Tuning a minibinder against a phage YorD domain protein

The target is a YorD domain-containing protein from bacteriophage SP-beta. Its binding site combines a long helix with the strands, loops and shorter helices of the N-terminal region.

Target sequence, possibly one domain of the protein: MNKALAIKQLYPNAELGKDYSVRDDGEGQFIDKWSLDDPMPSDEALAAAWQEYLKLNNEKPMSQVDTQLLLIGEQLAQEKIARQQSDRMNAMLGQQIAEMKIEILQLKGGVTDES

Starting binder, a helical design of 94 residues: SSEEKEEEFLEKLDEFLEEIEEEFGERLPELREDFREILEDLREAVRALLKILPPEYHLSIAKFIYVFLRVVAKNAGVPPNVNLFVEFYESIRQ

Structure prediction before any mutation:
């Protein structure tokens, strides 16, 4: 069930992002902003609206292609996050090495200048 | 045509990704550039999928985009904005 689409089905004139907002915390979707005068819809009302949305829009059940693409999307995102974490670590190590090289050059330059 | 549909998808995707980056950058400005780099990678992956899959799979590609962004945003501690995705998804469905 997509709560943002279910709410749109219940309130077609409501503006997404301004009148209400939905977020997904990985454990489920939740309404994080509700500016309408009406009370927030119950989960039962949202479920009924979602079923009506599916009927009206001829949405197909989740296909095998959908399942494979969702798995790939999750795996690719995790891989890109891991690459960014590695790149940050490498940049940090590179900065530390550069600082050490500057200290070594200052020590060599100081020894040379003292002679 | 398939090429025209591909171009339309990418135009709508670029608009959507710009809005997502702006919202993310407002919440975590120190990570905005890192997030932009991931969005560029996502765009390139989507372009590759569009070359392989005909237009009847464009909604399947939209679901791929959602799951990708959900993982990235959850990792950053910024739950994904379903509203922006819904606007994008509905624009592709039409």

All structures and binding effects here come from computation rather than experiment. Each mutant combines several replacements in the binder and is compared with the working design, meaning the best one so far.

Q: What does V67A+N75A+N83D do to the starting design?

A: It is predicted to be harmless, with no gain to keep. In binder helix 3, A67 still touches target L70 but loses E74, and A75 only grazes target I81. In helix 4, D83 preserves asparagine's hydrogen bonds to target S21 and the V22 backbone.

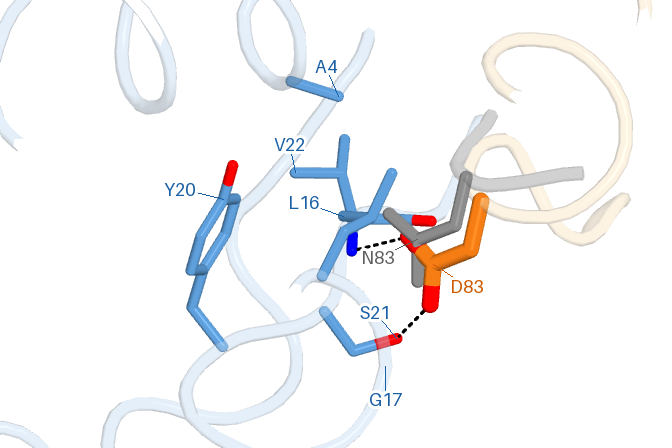
N83D near target L16, S21 and V22, with the old side chain gray, the new one orange and target residues blue. Throughout, dashed lines are the polar contacts of just the one model drawn; the description keeps to bonds found in a majority of the models.

Q: How does D34T+Y66S+N83V fare?

A: This mutant is predicted to be harmful. Binder T34 loses the salt bridge to target R88, S66 cannot reach target D24, and V83 has no polar side chain to bond with target S21 or V22. Any of these losses could contribute.

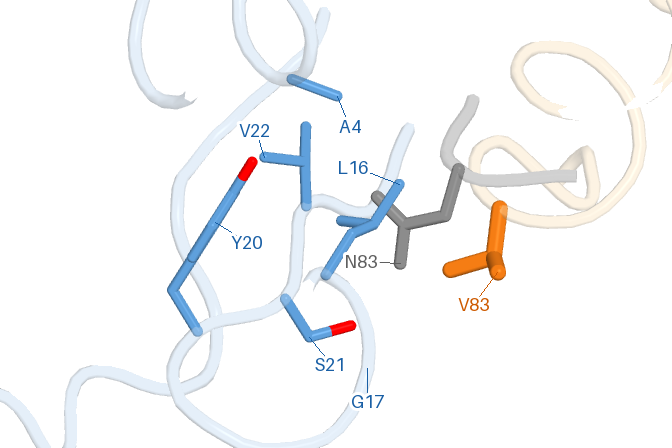
N83V beside target L16, S21 and V22.

Q: What about F35L+D41E+Y66R?

A: It is also predicted to be harmful. Binder position 35 had little target contact to lose, and E41 retains the salt bridge to target K80. Binder R66, despite its complementary charge, loses tyrosine's hold on target D24, a plausible source of the cost.

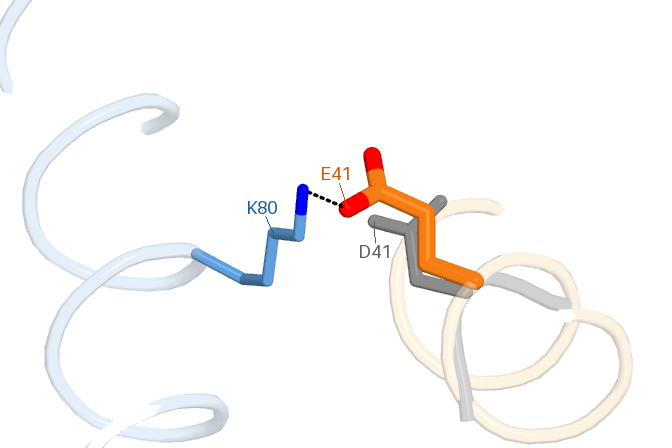
D41E with target K80.

Q: What follows from I38L+Y57E+N75A?

A: The combination is predicted to be neutral. In binder helix 2, L38 adds target K80 and I81 to its Q84 contact. In a binder loop, E57 leaves target V65 and puts a negative charge near target D66, while A75 loosens on target I81. Gains and losses may cancel.

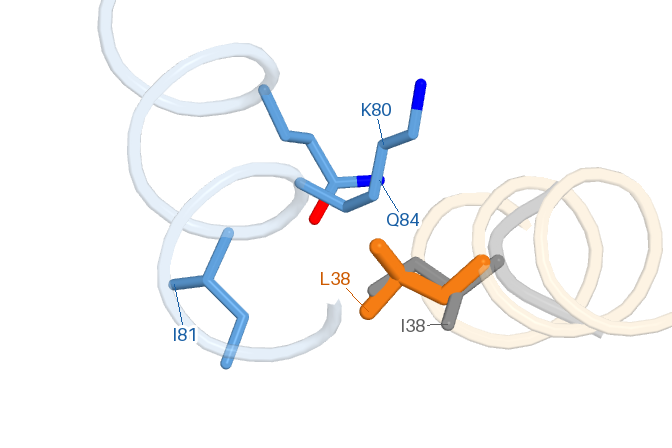
I38L among target K80, I81 and Q84.

Q: How does F68Y+V71T+N83D compare?

A: It is predicted to be harmless, and the start remains the working design. Binder Y68 keeps target L76 and A77 but loses K80, and T71 keeps target A77 but loses E74. Binder D83 preserves its hydrogen bonds, and a new salt bridge from binder E37 to target K80 may compensate for the losses.

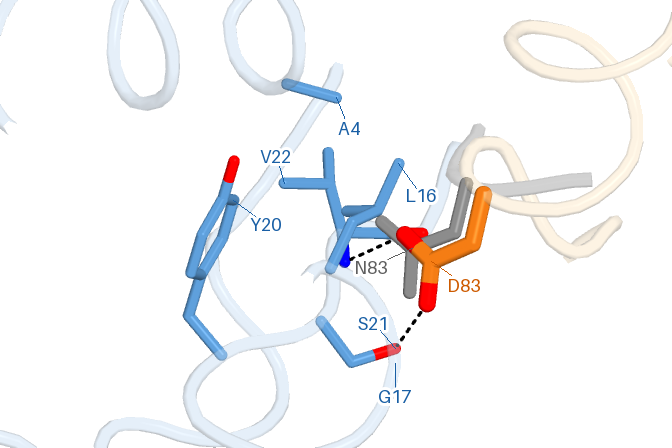
N83D against target L16, Y20, S21 and V22.

Q: What happens with I38L+N83D+V86A?

A: This mutant is predicted to be helpful and becomes the working design. Binder L38 spreads across target K80, I81 and Q84, and D83 holds its hydrogen bonds. The smaller A86 leaves target L16 but stays on L5, while binder Y89 settles against target L5 and E59. Trimming position 86 may let helix 4 sit closer, though no replacement is tested alone.

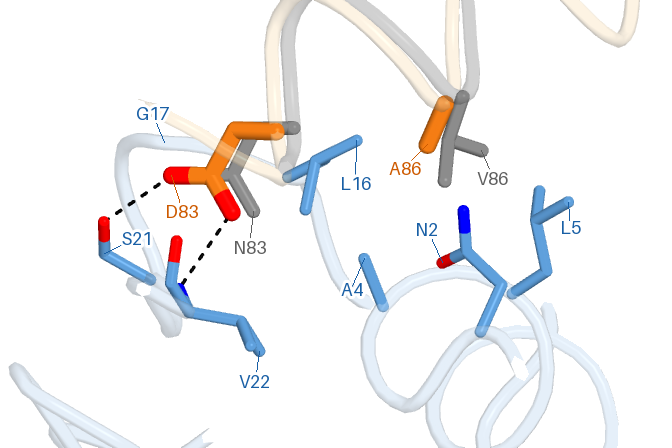
N83D+V86A near target L5, L16, S21 and V22.

Q: What does E19A+P80L+N81S do?

A: It is predicted to be very helpful, and all three replacements join the working design. Binder position 19 has no lasting target contact before or after. In the loop before helix 4, L80 keeps the backbone hydrogen bond to target D24 without proline's packing, and S81 eases away from target R23. Farther off, binder R93 gains a salt bridge to target E59. The local contacts do not explain so large a gain.

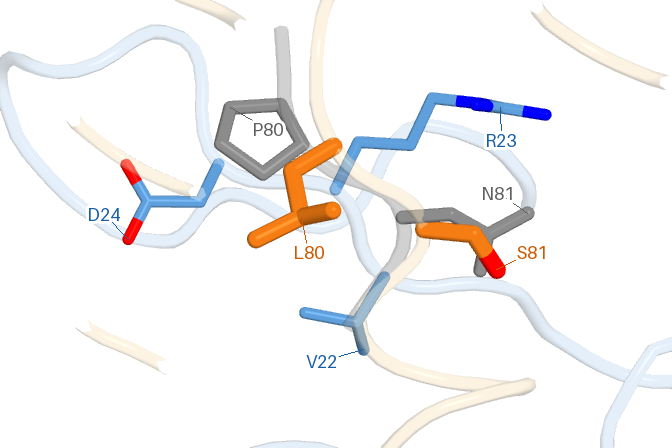
P80L+N81S alongside target V22, R23 and D24.

Q: How does S60L+K74Y+E90F turn out?

A: The set is predicted to be harmful. Binder L60 gives up a hydrogen bond to target D66, which also loses its salt bridge with binder K63. Binder Y74 cannot form the salt bridge to target E27, and F90 loses target L5 and Y53. Greasier side chains seem poor substitutes for these polar pairings.

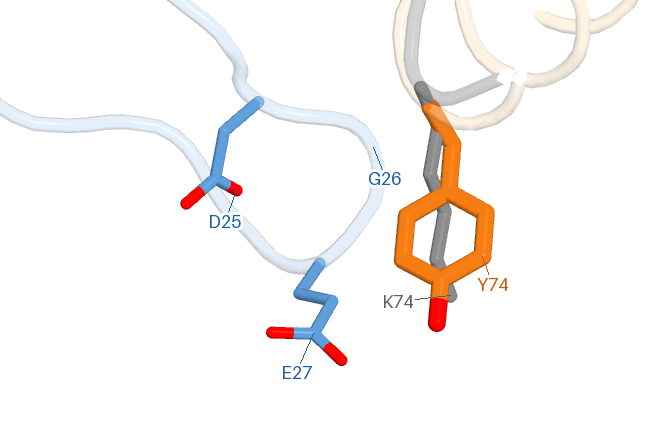
K74Y by target D25, G26 and E27.

Q: What is the effect of F64L+F68M+R93Q?

A: It is predicted to be harmful. Binder L64 trades target L69, I72 and G73 for L70, and M68 loses target L76. Uncharged Q93 keeps the hydrogen bond to target Y53 but not the salt bridge to target E59. Poorer packing along the long helix, the lost charge, or both could be responsible.

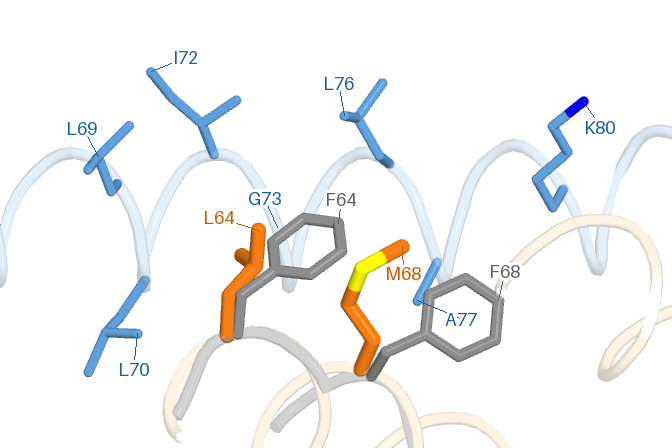
F64L+F68M facing target L69, L70, I72, G73, L76 and A77.

Q: What about L38I+L59G+S81N?

A: This one is predicted to be neutral. Binder I38 loses target Q84, and G59 loses target E59. The restored N81 hydrogen-bonds to target R23, which gains a salt bridge with binder D83 but loses its bond to the binder P79 backbone.

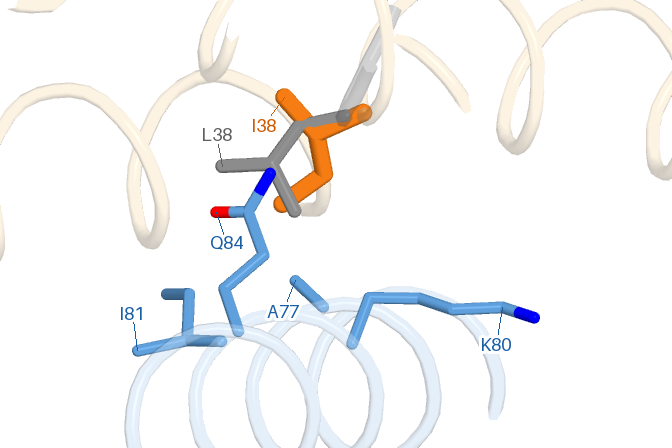
L38I near target A77, K80, I81 and Q84.

Q: How does Y66R+K74R+V82A fare?

A: Together they are predicted to be harmful. Binder R66 abandons target D24 and Q29 for the M1 backbone, and A82 also loses target D24 and Q29. Since binder R74 keeps the salt bridge to target E27, the weakened grip around target D24 is the likelier cause.

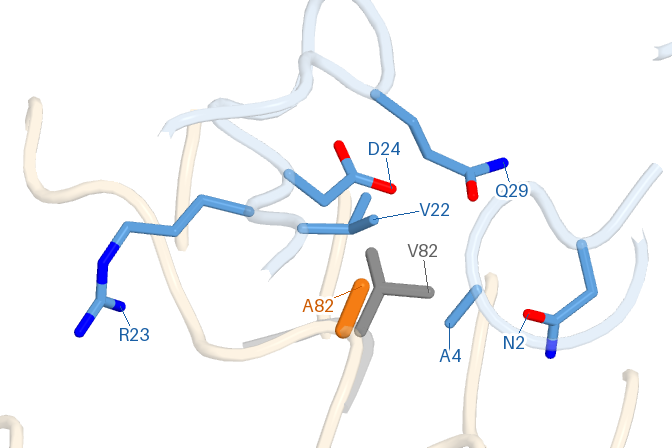
V82A with target V22, R23, D24 and Q29.

Q: What comes of L38I+S81N+F85Y?

A: It is predicted to be harmless and is not carried forward. Again binder I38 loses target Q84, and N81 engages target R23. Binder position 85 only brushes target N2 with either ring, so the added hydroxyl seems to matter little.

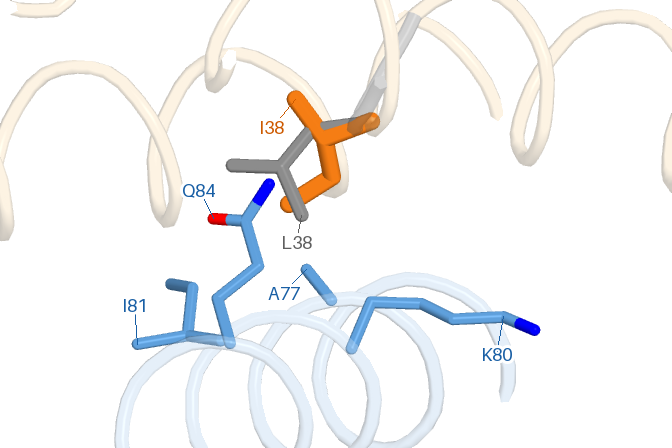
L38I beside target K80, I81 and Q84.

Q: What does D41R+L53V+F64Y do?

A: This mutant is predicted to be very harmful. The binder shifts on the target: Y64 leaves target L69, I72 and G73 for L70 and E74, R41 moves from target K80 to Q84, and V53 meets target L69. A hydroxyl in a nonpolar patch, or a positive charge near target K80, could drive the shift.

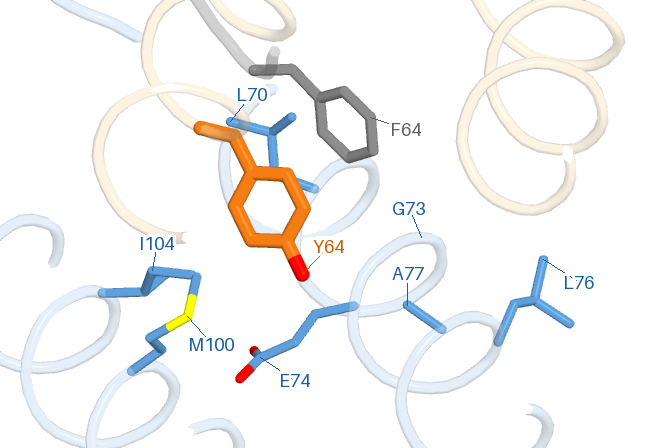
F64Y among target L70, G73, E74 and L76.

Q: How does A48I+A73M+S81N compare?

A: It is predicted to be neutral. Binder positions 48 and 73 make no lasting target contact, small or large, which probably explains their tolerance. Binder N81 renews its hydrogen bond to target R23 with no net gain.

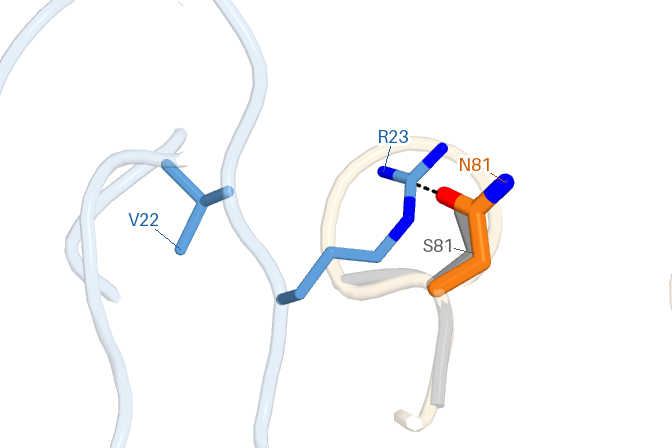
S81N next to target V22 and R23.

Q: What happens with E23Y+Y66K+V82F?

A: The trio is predicted to be very harmful. Binder Y23, in helix 1, loses the salt bridge to target R23, and K66 loses target D24 and Q29. Binder F82 keeps its backbone bond to target V22 but slips off R23, and binder K74 loses its salt bridge to target E27. This whole strand and loop region appears less well held.

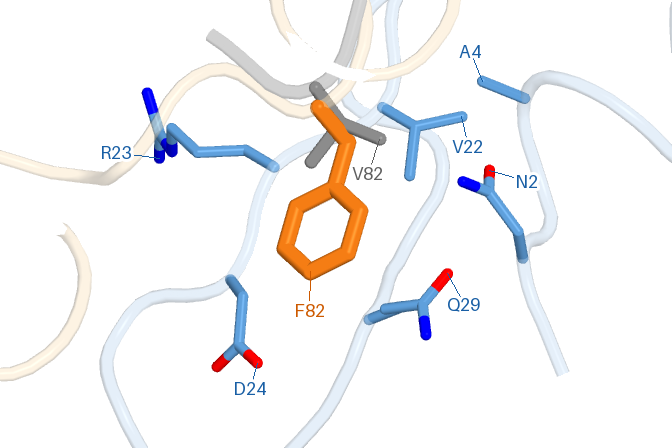
V82F against target V22, R23, D24 and Q29.

Q: And L38K+D83P+E90D?

A: It too is predicted to be very harmful. Binder P83 loses the hydrogen bonds to target S21 and V22, and proline may strain helix 4. Binder K38 leaves the like-charged target K80. The shorter D90 still bonds to target Y53 but no longer rests against it or target L5.

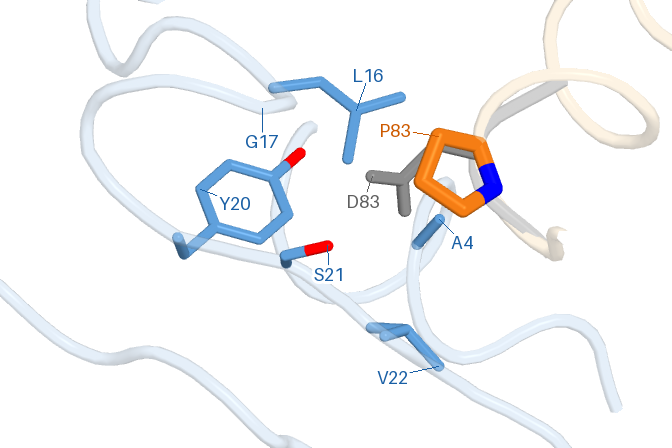
D83P near target L16, S21 and V22.

Q: What is the effect of S60K+V67A+V71T?

A: These replacements are predicted to be harmless. Binder K60 swaps serine's hydrogen bond to target D66 for a salt bridge and also bonds to target S63. Binder A67 retains target L70 and G73, while T71, shaped much like valine, retains target E74 and A77.

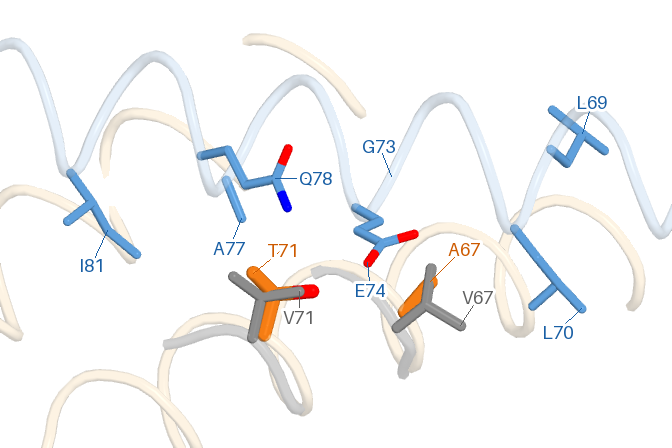
V67A+V71T facing target L70, G73, E74 and A77.

Q: How does V67N+D83A+A86F turn out?

A: It is predicted to be harmful. Binder N67 finds a hydrogen bond to the target L70 backbone, but A83 loses those to target S21 and V22. Bulky F86 moves from target L5 to L16, and binder Y89 loses target E59, suggesting that helix 4 is nudged out of place.

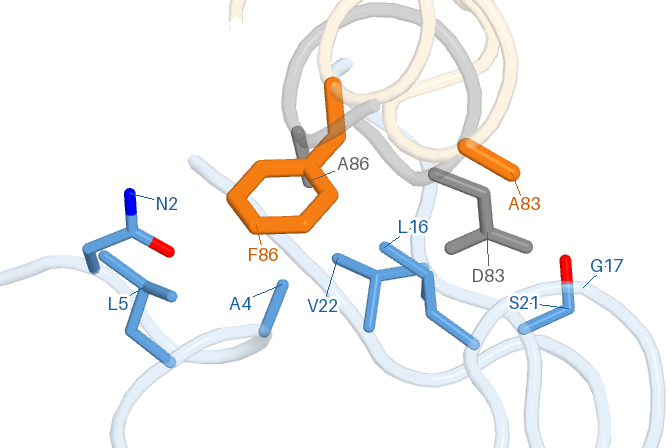
D83A+A86F with target L5, L16, S21 and V22.

Q: What about L38I+L80F+D83N?

A: The mutant is predicted to be neutral, so the working design stands. Binder I38 touches only target Q84, while F80 keeps the backbone bond to target D24 and leans on it too. Binder N83 loses the bond to target S21 but bonds to the Y20 and V22 backbone, which apparently serves as well.

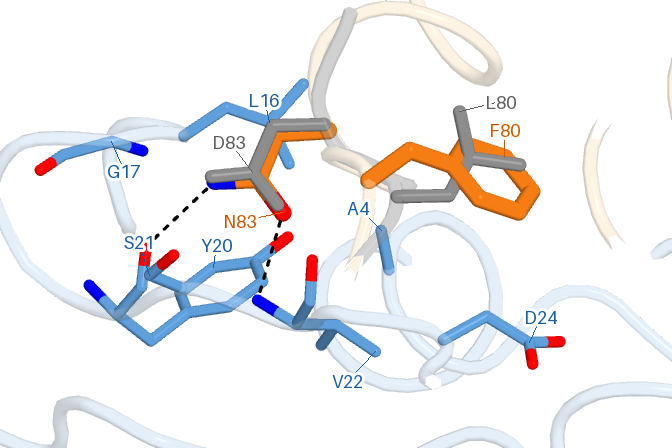
L80F+D83N alongside target Y20, S21, V22 and D24.

The best design overall carries E19A+I38L+P80L+N81S+N83D+V86A. It is predicted to bind far better than the start, with a confidently modelled interface.

Final sequence: SSEEKEEEFLEKLDEFLEAIEEEFGERLPELREDFRELLEDLREAVRALLKILPPEYHLSIAKFIYVFLRVVAKNAGVPLSVDLFAEFYESIRQ

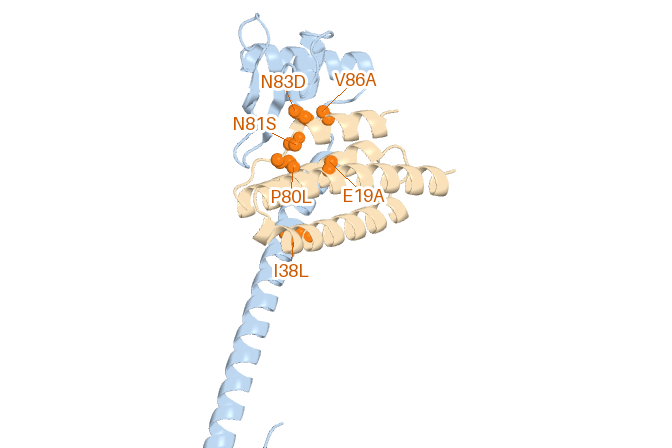
The whole final complex, with the target pale blue, the binder pale orange and side chains that differ from the start as orange spheres.

Because replacements always come in groups, the lessons for single positions are inferences. The largest gain is the least understood: mutants restoring binder N81 are neutral, which points toward E19A or the loss of proline at 80 without separating them.

Along the target's long helix, the predictions favor binder F64 against target L69, I72 and G73, and an aromatic ring at binder 68 against target L76 and A77. Leucine or isoleucine suits binder 38, and small side chains suffice at 67 and 71. Around this core they favor complementary polar groups: binder D34 for target R88, an acid at binder 41 near target K80, and binder K63 plus serine or lysine at 60 for target D66.

On the N-terminal region, the predictions favor binder Y66 and V82 around target D24 and Q29, with backbone bonds from binder 80 and 82 to the target strand. Binder 83 does best as aspartate or asparagine, both of which bond to the target V22 backbone. Further along helix 4, they favor a small residue at 86, E90 against target L5 and Y53, and R93 paired with target E59.

The choices to avoid are those seen only in mutants predicted to be harmful, above all replacing binder F64, Y66, V82 or E90, or giving position 83 a side chain that cannot hydrogen-bond.